Changing an antibody against a phage head-tail connector protein

The binder covers a surface made of two helical stretches and their neighbouring loops on a phage gp6-like head-tail connector protein from Oscillospiraceae. One stretch offers a tyrosine and asparagines, with a glutamate just beyond; the other is more hydrophobic. All structures and effects on binding described here are computed by a model, not measured.

The target: MAELIDQAIAYARVEEDKEAVRPIFDAAENYIINAIEQKDKAENEKNPIFCLAVEMLFAHWYDNRGAVGETGTLPFGLQSLIAQLTYSTPSAAQEGTEGI

The starting antibody Fv: VH: EVQLVESGPALVKPTQTLTLTCSFSGFSVSTSGVGVSWIRQPPGKALEWLALINLNPSNRYITYSSSLKTRLTISKDTSKSQVVLTMTNMDPVDTATYYCARSVLLLEFLGKVIDLWGRGTLVTVSS VL: QPVLTQPPSASGTPGQRVTISCSGSSSNIGFMTVSWYQQVPGTAPKLLIYGNNKRPSGVPDRFSGSKSATSASLAISGLQSEDEADYYCAARDKSLNFATVFGGGTKLTVL

This is the structural model for those sequences.
């Protein structure tokens, strides 16, 4: 089974060696893990929605290396993937982002 | 209406263990990305974050302050809508107002924010 | 020695614009979003700004936030006497397992 970084490299069509982009991949993976609050790497990598979320964020940051952490620069549709990855589907109020 | 209320002793002797309870209401524990943080503030001093626990009943995701990790334990009982913080070996320097607060995941940013604070409970550590 | 650095105090007269800075690093402000909290003396903190520059419902539009690189700024325009409070910046820090870190706080005095 290909490592998730290899799948992300293929998804983003990376031309550099794997180790040259590993910091970007690690940042993307850690960002998604933190958002879904699930650290079990083996379990996460079995979930194709998790893999796609990491691949999308990696590709975005690979193409836009100044965009890491910036508001409004996240890939279109990533919110929906994160919502699906959480234990409970977010309510309509959470889609508005404001318990505030 | 969302509420969080801290309860526990007002006075603790040095070396004792402090146990604080956060009773929360008005939001679902099955809502994704919701958690409870504990923060303290010594009189006249800055806020200091202590710990976070997620409220999802299916798993346990806990983060502690690195400097206090060996003294802190956080747990939840979602059937009672409670989060409990335990801090061992209390010292007069731990005198502070202790807050529990709701942390929510904002999907727009994929980041958590403390969006609502309890009113706090003052804990004095003295002989 | 807070992870995020704020000036210990700021002041202004009614109607003026005041800014409060918050300096961090690539592992916190440079990676994660910034929040700001207002604490009126004797009360609990209240969320003032989230996601770098968003206001929760009920926060007047004279409060605004911004972020550039590893620094953030809170601006208060049209300063009013009720703005006299302590202000804290906060962010999560990836090097601390995404623990929340606060600034040391800025005491704002309205003259």
């Amino acid at each position: 089974m290909a490592e998730l970084i290899d799948q992300a490299i293929a998804y983003a069509r990376v031309e550099e060696d794997k180790e040259a982009v590993r910091p970007i991949f690690d940042a993307a993976e850690n960002y998604i893990i933190n958002a879904i609050e699930q650290k079990d790497k083996a379990e996460n990598e079995k979930n194709p929605i998790f893999c796609l979320a990491v691949e999308m964020l990696f590709a975005h940051w690979y193409d836009n290396r100044g965009a890491v952490g910036e508001t409004g620069t996240l890939p279109f549709g990533l919110q929906s993937l994160i919502a699906q990855l959480t234990y409970s589907t977010p309510s309509a109020a959470q889609e508005g982002t404001e318990g505030i | 209406e969302v509420q969080l209320v801290e309860s526990g002793p007002a006075l603790v002797k040095p070396t004792q263990t402090l146990t604080l309870t956060c009773s929360f209401s008005g939001f679902s524990v099955s809502t994704s990305g919701v958690g409870v943080s504990w923060i303290r503030q010594p009189p006249g001093k800055a806020l200091e974050w202590l710990a976070l626990i997620n409220l999802n009943p299916s798993n346990r995701y806990i983060t502690y302050s690195s400097s206090l990790k060996t003294r802190l334990t956080i747990s939840k009982d979602t059937s009672k809508s409670q989060v409990v913080l335990t801090m061992t070996n209390m010292d007069p320097v731990d005198t502070a107002t202790y807050y529990c607060a709701r942390s929510v995941l904002l999907l727009e940013f994929l980041g958590k924010v403390i969006d609502l604070w309890g009113r706090g409970t003052l804990v004095t550590v003295s002989s | 020695q807070p992870v995020l650095t704020q000036p210990p105090s700021a002041s202004g007269t009614p109607g003026q614009r005041v800014t409060i800075s918050c300096s961090g690093s690539s592992s916190n402000i440079g990676f994660m979003t910034v929040s700001w909290y207002q604490q009126v003396p004797g009360t609990a903190p209240k969320l003032l700004i989230y996601g770098n520059n968003k206001r929760p419902s009920g926060v007047p539009d004279r409060f605004s936030g911004s972020k550039s690189a590893t620094s953030a700024s809170l601006a208060i325009s049209g300063l009013q006497s009720e703005d006299e409070a302590d202000y804290y910046c906060a962010a999560r820090d990836k090097s601390l397992n995404f623990a929340t870190v606060f600034g040391g706080g800025t005491k704002l005095t309205v003259l």

Binder residues carry HC (heavy chain) or LC (light chain), and residues without either belong to the target. Numbering runs sequentially along each chain. At the start, the HC CDR3 loop reaches both helices, with HC Leu110 against Tyr31, Leu74, Leu78 and Ile82, and HC Lys112 in a salt bridge with Glu37. Each design is built on, and compared with, the best so far, called the template.

The first design has methionine in place of both HC Leu105 and LC Tyr50, and is expected to be a weaker binder. HC Leu105 rests on Ala35 in the template, while LC Tyr50, in the framework, has no stable contact. The model cannot place the new design reliably. Flexible methionine may fit Ala35 less snugly than branched leucine, though either change could be responsible.

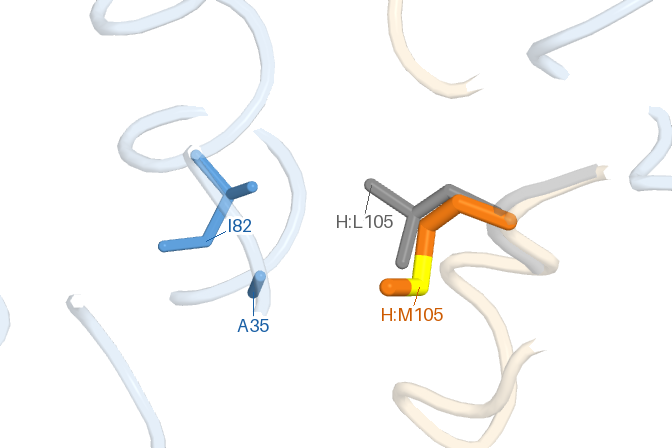
Methionine in place of HC Leu105, overlaid on the template's pose near Ala35 and Ile82, with the old side chain gray, the new one orange and target residues blue. Throughout, dashed lines are the polar contacts of just the one model drawn; some don't hold up in repeat predictions, and the text doesn't count them.

With lysine in place of HC Asp115 (CDR3) and arginine in place of LC Tyr50, the next design is less likely to bind, by the model. Neither original residue holds the target steadily, and the new pose is uncertain, so contacts do not explain the result.

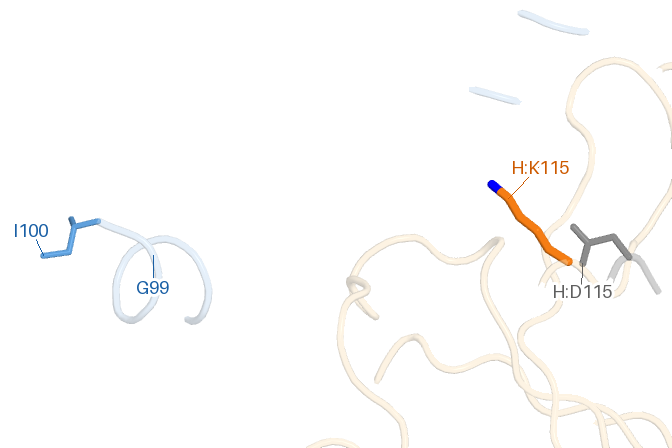
Lysine in place of HC Asp115, with Gly99 and Ile100.

Threonine in place of HC Ser30 and tyrosine in place of LC Phe98 give a design expected to bind more weakly. HC Ser30, in CDR1, hydrogen-bonds through its backbone to Ser88, and LC Phe98, in CDR3, lies against Asn30 and Asn34. No dependable pose emerges. The changes add only a methyl and a hydroxyl, which suggests that one of these sites is particular about fit.

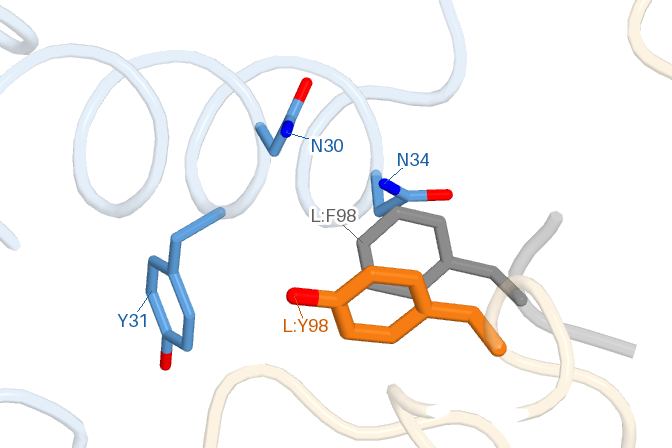
Tyrosine in place of LC Phe98, with Asn30, Tyr31 and Asn34.

In HC CDR2, tryptophan in place of HC Asn56 and phenylalanine in place of HC Ser58 make binding less likely, by the model. HC Asn56 only grazes Tyr87, and HC Ser58 has no regular partner. The model finds no convincing arrangement for the new rings, which may be too bulky for this small, polar turn.

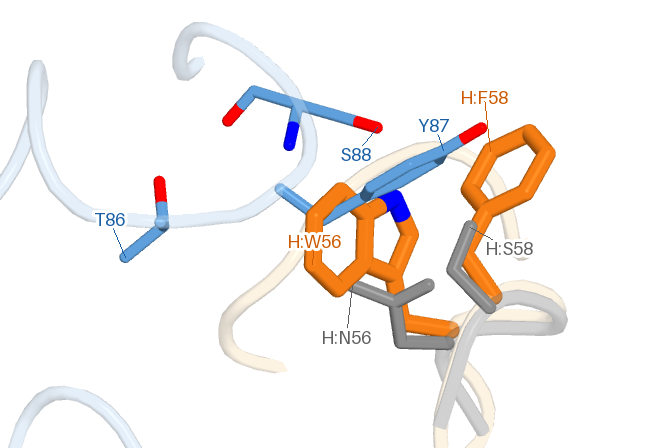
Tryptophan in place of HC Asn56 and phenylalanine in place of HC Ser58, overlaid on the template's pose near Thr86, Tyr87 and Ser88.

Another design puts isoleucine in place of HC Val36, aspartate in place of HC Ser58 and asparagine in place of LC Arg92. It is expected to be a much weaker binder. Of the original residues, only LC Arg92 in CDR3 engages the target, through a hydrogen bond to Asn34. The much shorter asparagine may not reach that far, but the pose is too uncertain to tell.

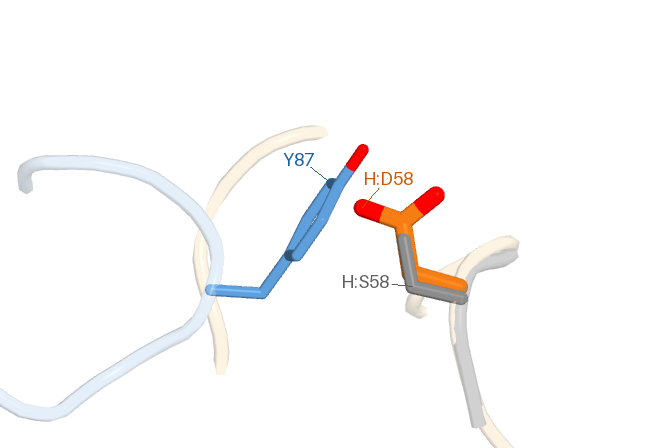
Aspartate in place of HC Ser58, overlaid on the template's pose near Tyr87.

Asparagine in place of HC Ser58, with isoleucine in place of HC Leu106, yields a design expected to be a stronger binder. The pose shifts, and HC Asn58 hydrogen-bonds to the backbone of Thr89, where serine had no lasting contact. A neutral amide suits exposed backbone because it can both donate and accept hydrogen bonds. HC position 106, in CDR3, has no stable contact before or after, though it could affect loop shape. Both changes enter the template.

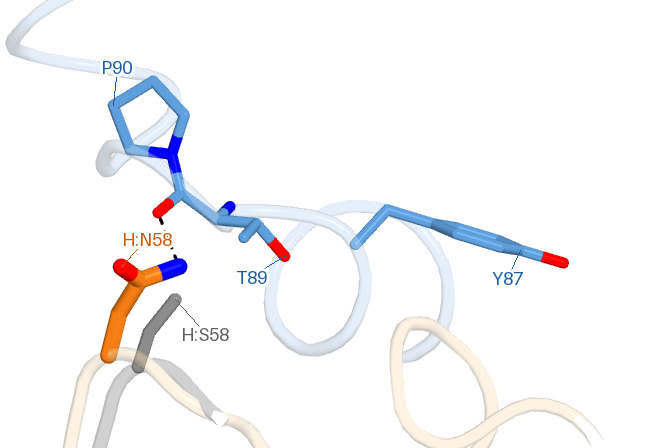
Asparagine in place of HC Ser58, with Tyr87, Thr89 and Pro90.

Next come arginine in place of HC Gly111, tyrosine in place of LC Ser57 and glutamine in place of LC Arg92. By the model, this design is more likely to bind. Where glycine offered no side chain, HC Arg111 in CDR3 lies against Tyr31 and hydrogen-bonds to its backbone and to Asn34. Arginine can do both because its long stem ends in a flat group rich in hydrogen-bond donors. LC Gln92 keeps the bond to Asn34, while LC Tyr57 in CDR2, like the serine before it, makes no steady contact.

As the pose moves, HC Lys112 gains a bond to the Asn34 backbone and HC Leu107 loses touch with Gln79. The arginine is a plausible source of the gain, but is not tested alone. All three changes join the template.

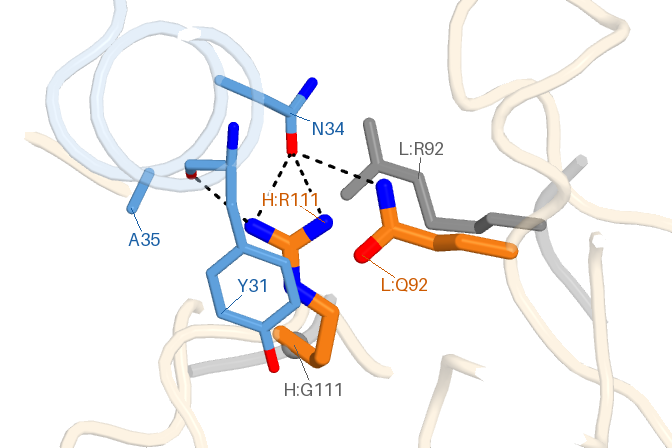
Arginine in place of HC Gly111 and glutamine in place of LC Arg92, with Tyr31, Asn34 and Ala35.

A design with valine in place of LC Phe31 and histidine in place of LC Phe98 is far less likely to bind, by the model. LC Phe31, in CDR1, now nestles against Ala27, Tyr31 and Trp61, and LC Phe98 still covers Asn30 and Asn34. The new design has no trustworthy pose. Valine is small and histidine polar, so both probably cover this helix less well.

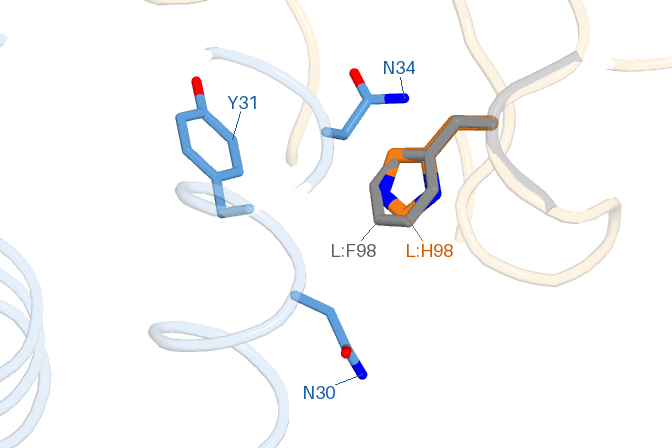
Histidine in place of LC Phe98, overlaid on the template's pose near Asn30, Tyr31 and Asn34.

Glutamine in place of HC Ser32 and leucine in place of LC Phe31 produce what is expected to be a far weaker binder. HC Ser32, in CDR1, sits against Thr86, where a longer side chain may be crowded. Leucine stays hydrophobic but lacks a flat face for Tyr31 and Trp61. With the pose unresolved, both explanations remain inferences.

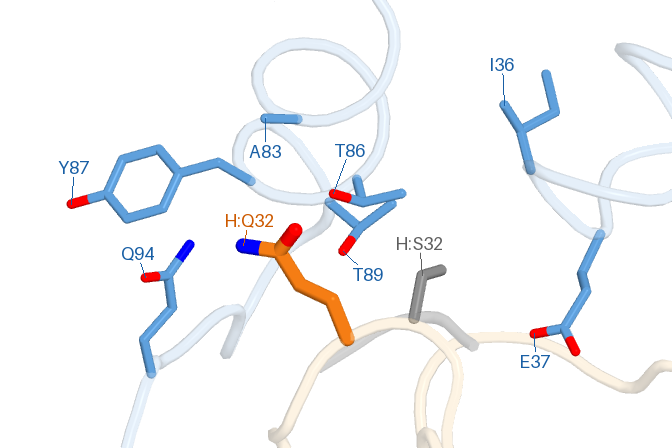
Glutamine in place of HC Ser32, overlaid on the template's pose near residues including Glu37, Thr86 and Tyr87.

Within HC CDR3, arginine in place of both HC Leu105 and HC Leu110, with serine in place of HC Glu108, makes binding much less likely, by the model. HC Glu108 merely brushes Leu74 and Gln79, but the leucines cover Ala35 and the hydrophobic patch around Leu78 and Ile82. The model settles on no pose. Burying positive charge on such surfaces is usually costly and probably contributes here.

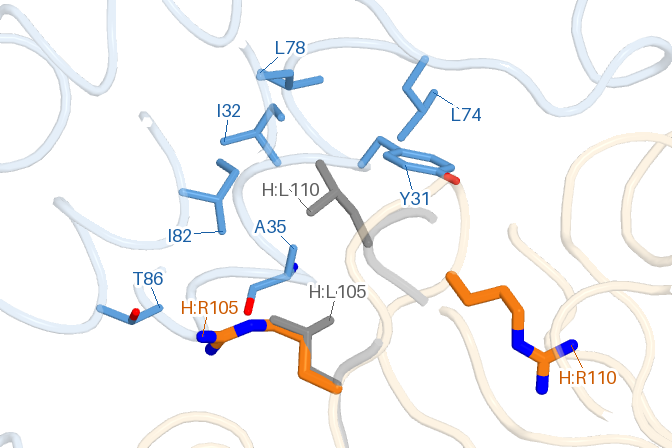
Arginine in place of HC Leu105 and HC Leu110, overlaid on the template's pose near residues including Ala35, Leu74, Leu78 and Ile82.

The next design carries isoleucine in place of HC Tyr61, alanine in place of HC Leu107 and tyrosine in place of LC Phe31, and is expected to bind far more weakly. HC Tyr61, in CDR2, hydrogen-bonds to Asn34 and leans on Glu37 and Lys39, while HC Leu107 touches Ile82. Isoleucine cannot make that side-chain bond, alanine has little reach, and tyrosine brings a hydroxyl near Trp61. No reliable pose shows which matters most.

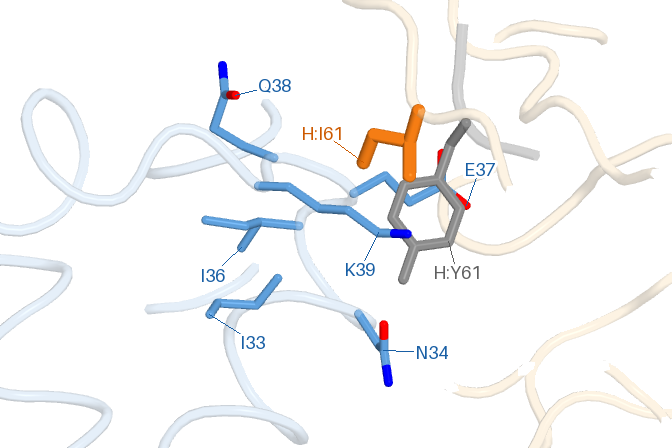
Isoleucine in place of HC Tyr61, with residues including Asn34, Glu37 and Lys39.

Asparagine in place of LC Phe31 and valine in place of LC Phe98 leave the antibody much less likely to bind, by the model. Its placement is uncertain, and both rings that covered the helix from Ala27 to Asn34 are gone. Smaller side chains presumably leave gaps.

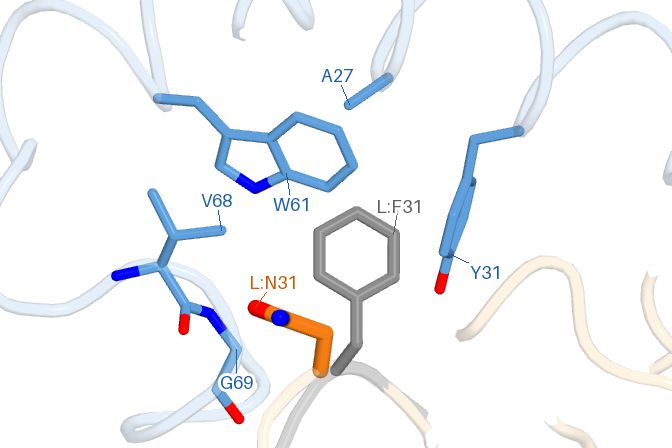
Asparagine in place of LC Phe31, overlaid on the template's pose near residues including Ala27, Tyr31 and Trp61.

With tyrosine in place of HC Ser32 and phenylalanine in place of LC Tyr50, a much weaker binder is expected. HC Tyr32 still touches Thr86, but the pose shifts. LC Tyr50 rests on Ile100 in the current template, and phenylalanine loses that contact, while HC Leu107 regains Gln79. The larger residue at Thr86 or the missing hydroxyl may displace the binder, though these modest contact differences hardly explain so large a drop.

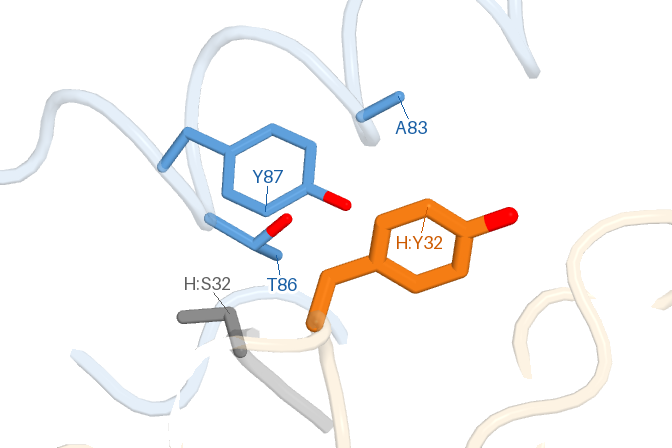
Tyrosine in place of HC Ser32 near Ala83, Thr86 and Tyr87, with the template overlaid on the new pose.

Isoleucine in place of LC Phe31, together with threonine in place of LC Gln92, is far less likely to support binding, by the model. No clear pose results. Isoleucine lacks the ring that meets Tyr31 and Trp61, and threonine, like asparagine earlier, may be too short to bond to Asn34 as arginine and glutamine do.

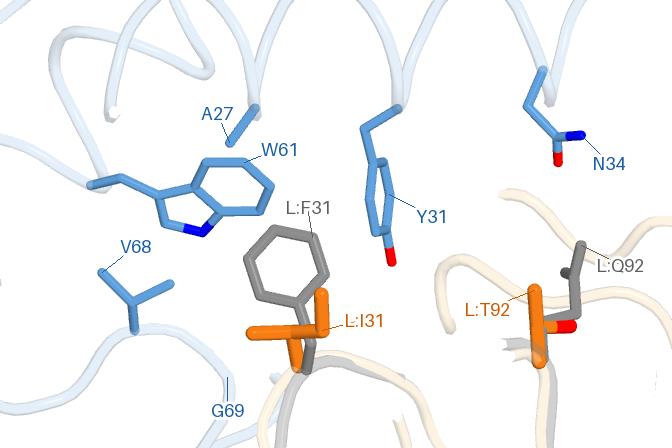
Isoleucine in place of LC Phe31 and threonine in place of LC Gln92, overlaid on the template's pose near residues including Tyr31, Asn34 and Trp61.

Aspartate in place of HC Gly33 and proline in place of LC Phe98 give a design expected to be a far weaker binder. HC Gly33, in CDR1, just skims Glu37, so aspartate could bring like charges together. Proline removes the ring from Asn30 and Asn34 and constrains the loop. The model offers no firm pose to check either idea.

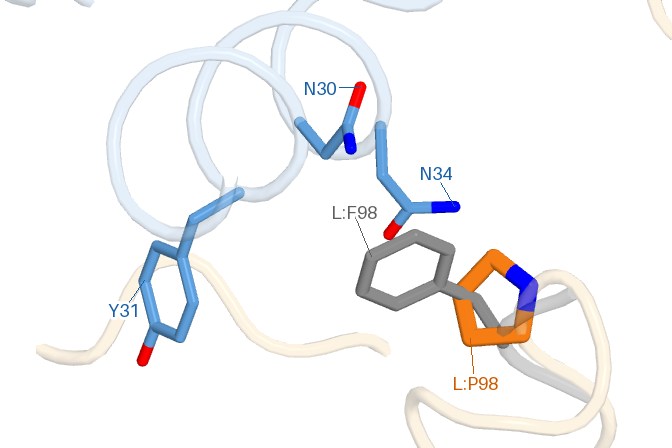
Proline in place of LC Phe98, overlaid on the template's pose near Asn30, Tyr31 and Asn34.

When the design has isoleucine in place of HC Thr31 and proline in place of HC Arg111, binding becomes much less likely, by the model. HC Thr31, in CDR1, has no consistent contact, whereas HC Arg111 engages Tyr31 and Asn34. The pose is undetermined, but proline cannot donate those hydrogen bonds and may distort the loop, making it the likelier cause.

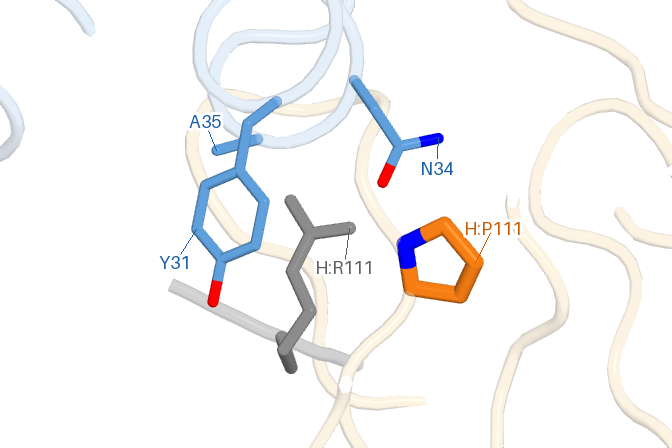
Proline in place of HC Arg111, overlaid on the template's pose near Tyr31, Asn34 and Ala35.

Glutamate in place of HC Ile106 and tryptophan in place of HC Leu107 give a design expected to be a stronger binder. HC Ile106 touches Ile100 in the current template, and glutamate keeps that contact. Where leucine reached only Ile82, the broad tryptophan ring spans Ile82, Ala83, Ser88 and Pro90. In the shifted pose, HC Val104 meets Ile100, the HC Glu108 backbone bonds to Gln79, and HC Leu110 trades Tyr31 for Gln79. Wider coverage by tryptophan is a reasonable explanation, though the changes are not separated. Both are kept.

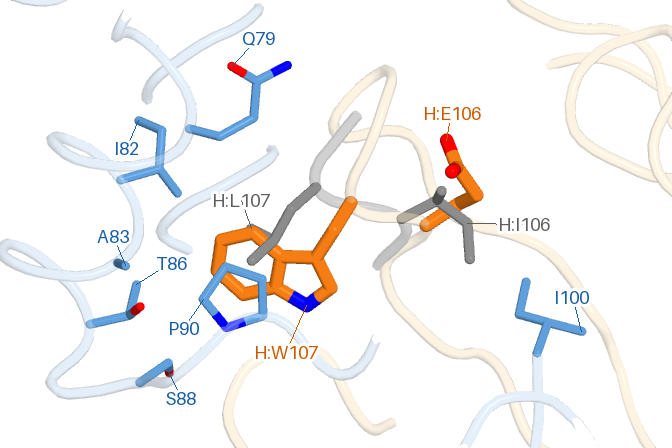
Glutamate in place of HC Ile106 and tryptophan in place of HC Leu107, with residues including Ile82, Ala83, Ser88, Pro90 and Ile100.

This design is the best overall, with a confidently modelled interface, and is expected to be a much stronger binder than the start. It carries HC Asn58, HC Glu106, HC Trp107, HC Arg111, LC Tyr57 and LC Gln92. LC Tyr57 now touches Gly96, while the HC Asn58 bond to Thr89 is no longer evident.

Its sequence: VH: EVQLVESGPALVKPTQTLTLTCSFSGFSVSTSGVGVSWIRQPPGKALEWLALINLNPNNRYITYSSSLKTRLTISKDTSKSQVVLTMTNMDPVDTATYYCARSVLEWEFLRKVIDLWGRGTLVTVSS VL: QPVLTQPPSASGTPGQRVTISCSGSSSNIGFMTVSWYQQVPGTAPKLLIYGNNKRPYGVPDRFSGSKSATSASLAISGLQSEDEADYYCAAQDKSLNFATVFGGGTKLTVL

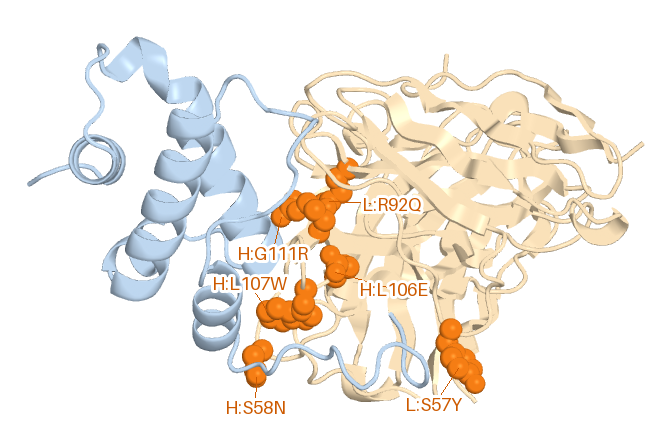
The whole final complex, with the target pale blue, the binder pale orange and side chains that differ from the start as orange spheres.

Against this target, the predictions favor a binder that surrounds Tyr31 and Asn34 with rings and hydrogen bonds: phenylalanine at LC 31 and LC 98, tyrosine at HC 61, arginine at HC 111 and a polar side chain as long as glutamine at LC 92. Beside them, HC Lys112 pairs with Glu37. On the hydrophobic side, they favor leucine at HC 105 for Ala35, leucine at HC 110 for Leu74, Leu78 and Ile82, and a broad ring at HC 107 reaching toward Pro90. Small HC Ser32 appears to suit Thr86, and LC Tyr50 helps cover Ile100.

The predictions disfavor replacing either light-chain phenylalanine, even with tyrosine, putting charge on the hydrophobic patch, enlarging HC 32, shortening LC 92 below glutamine, or placing proline at these contact sites. Because every design combines changes, each preference for a single position remains an inference.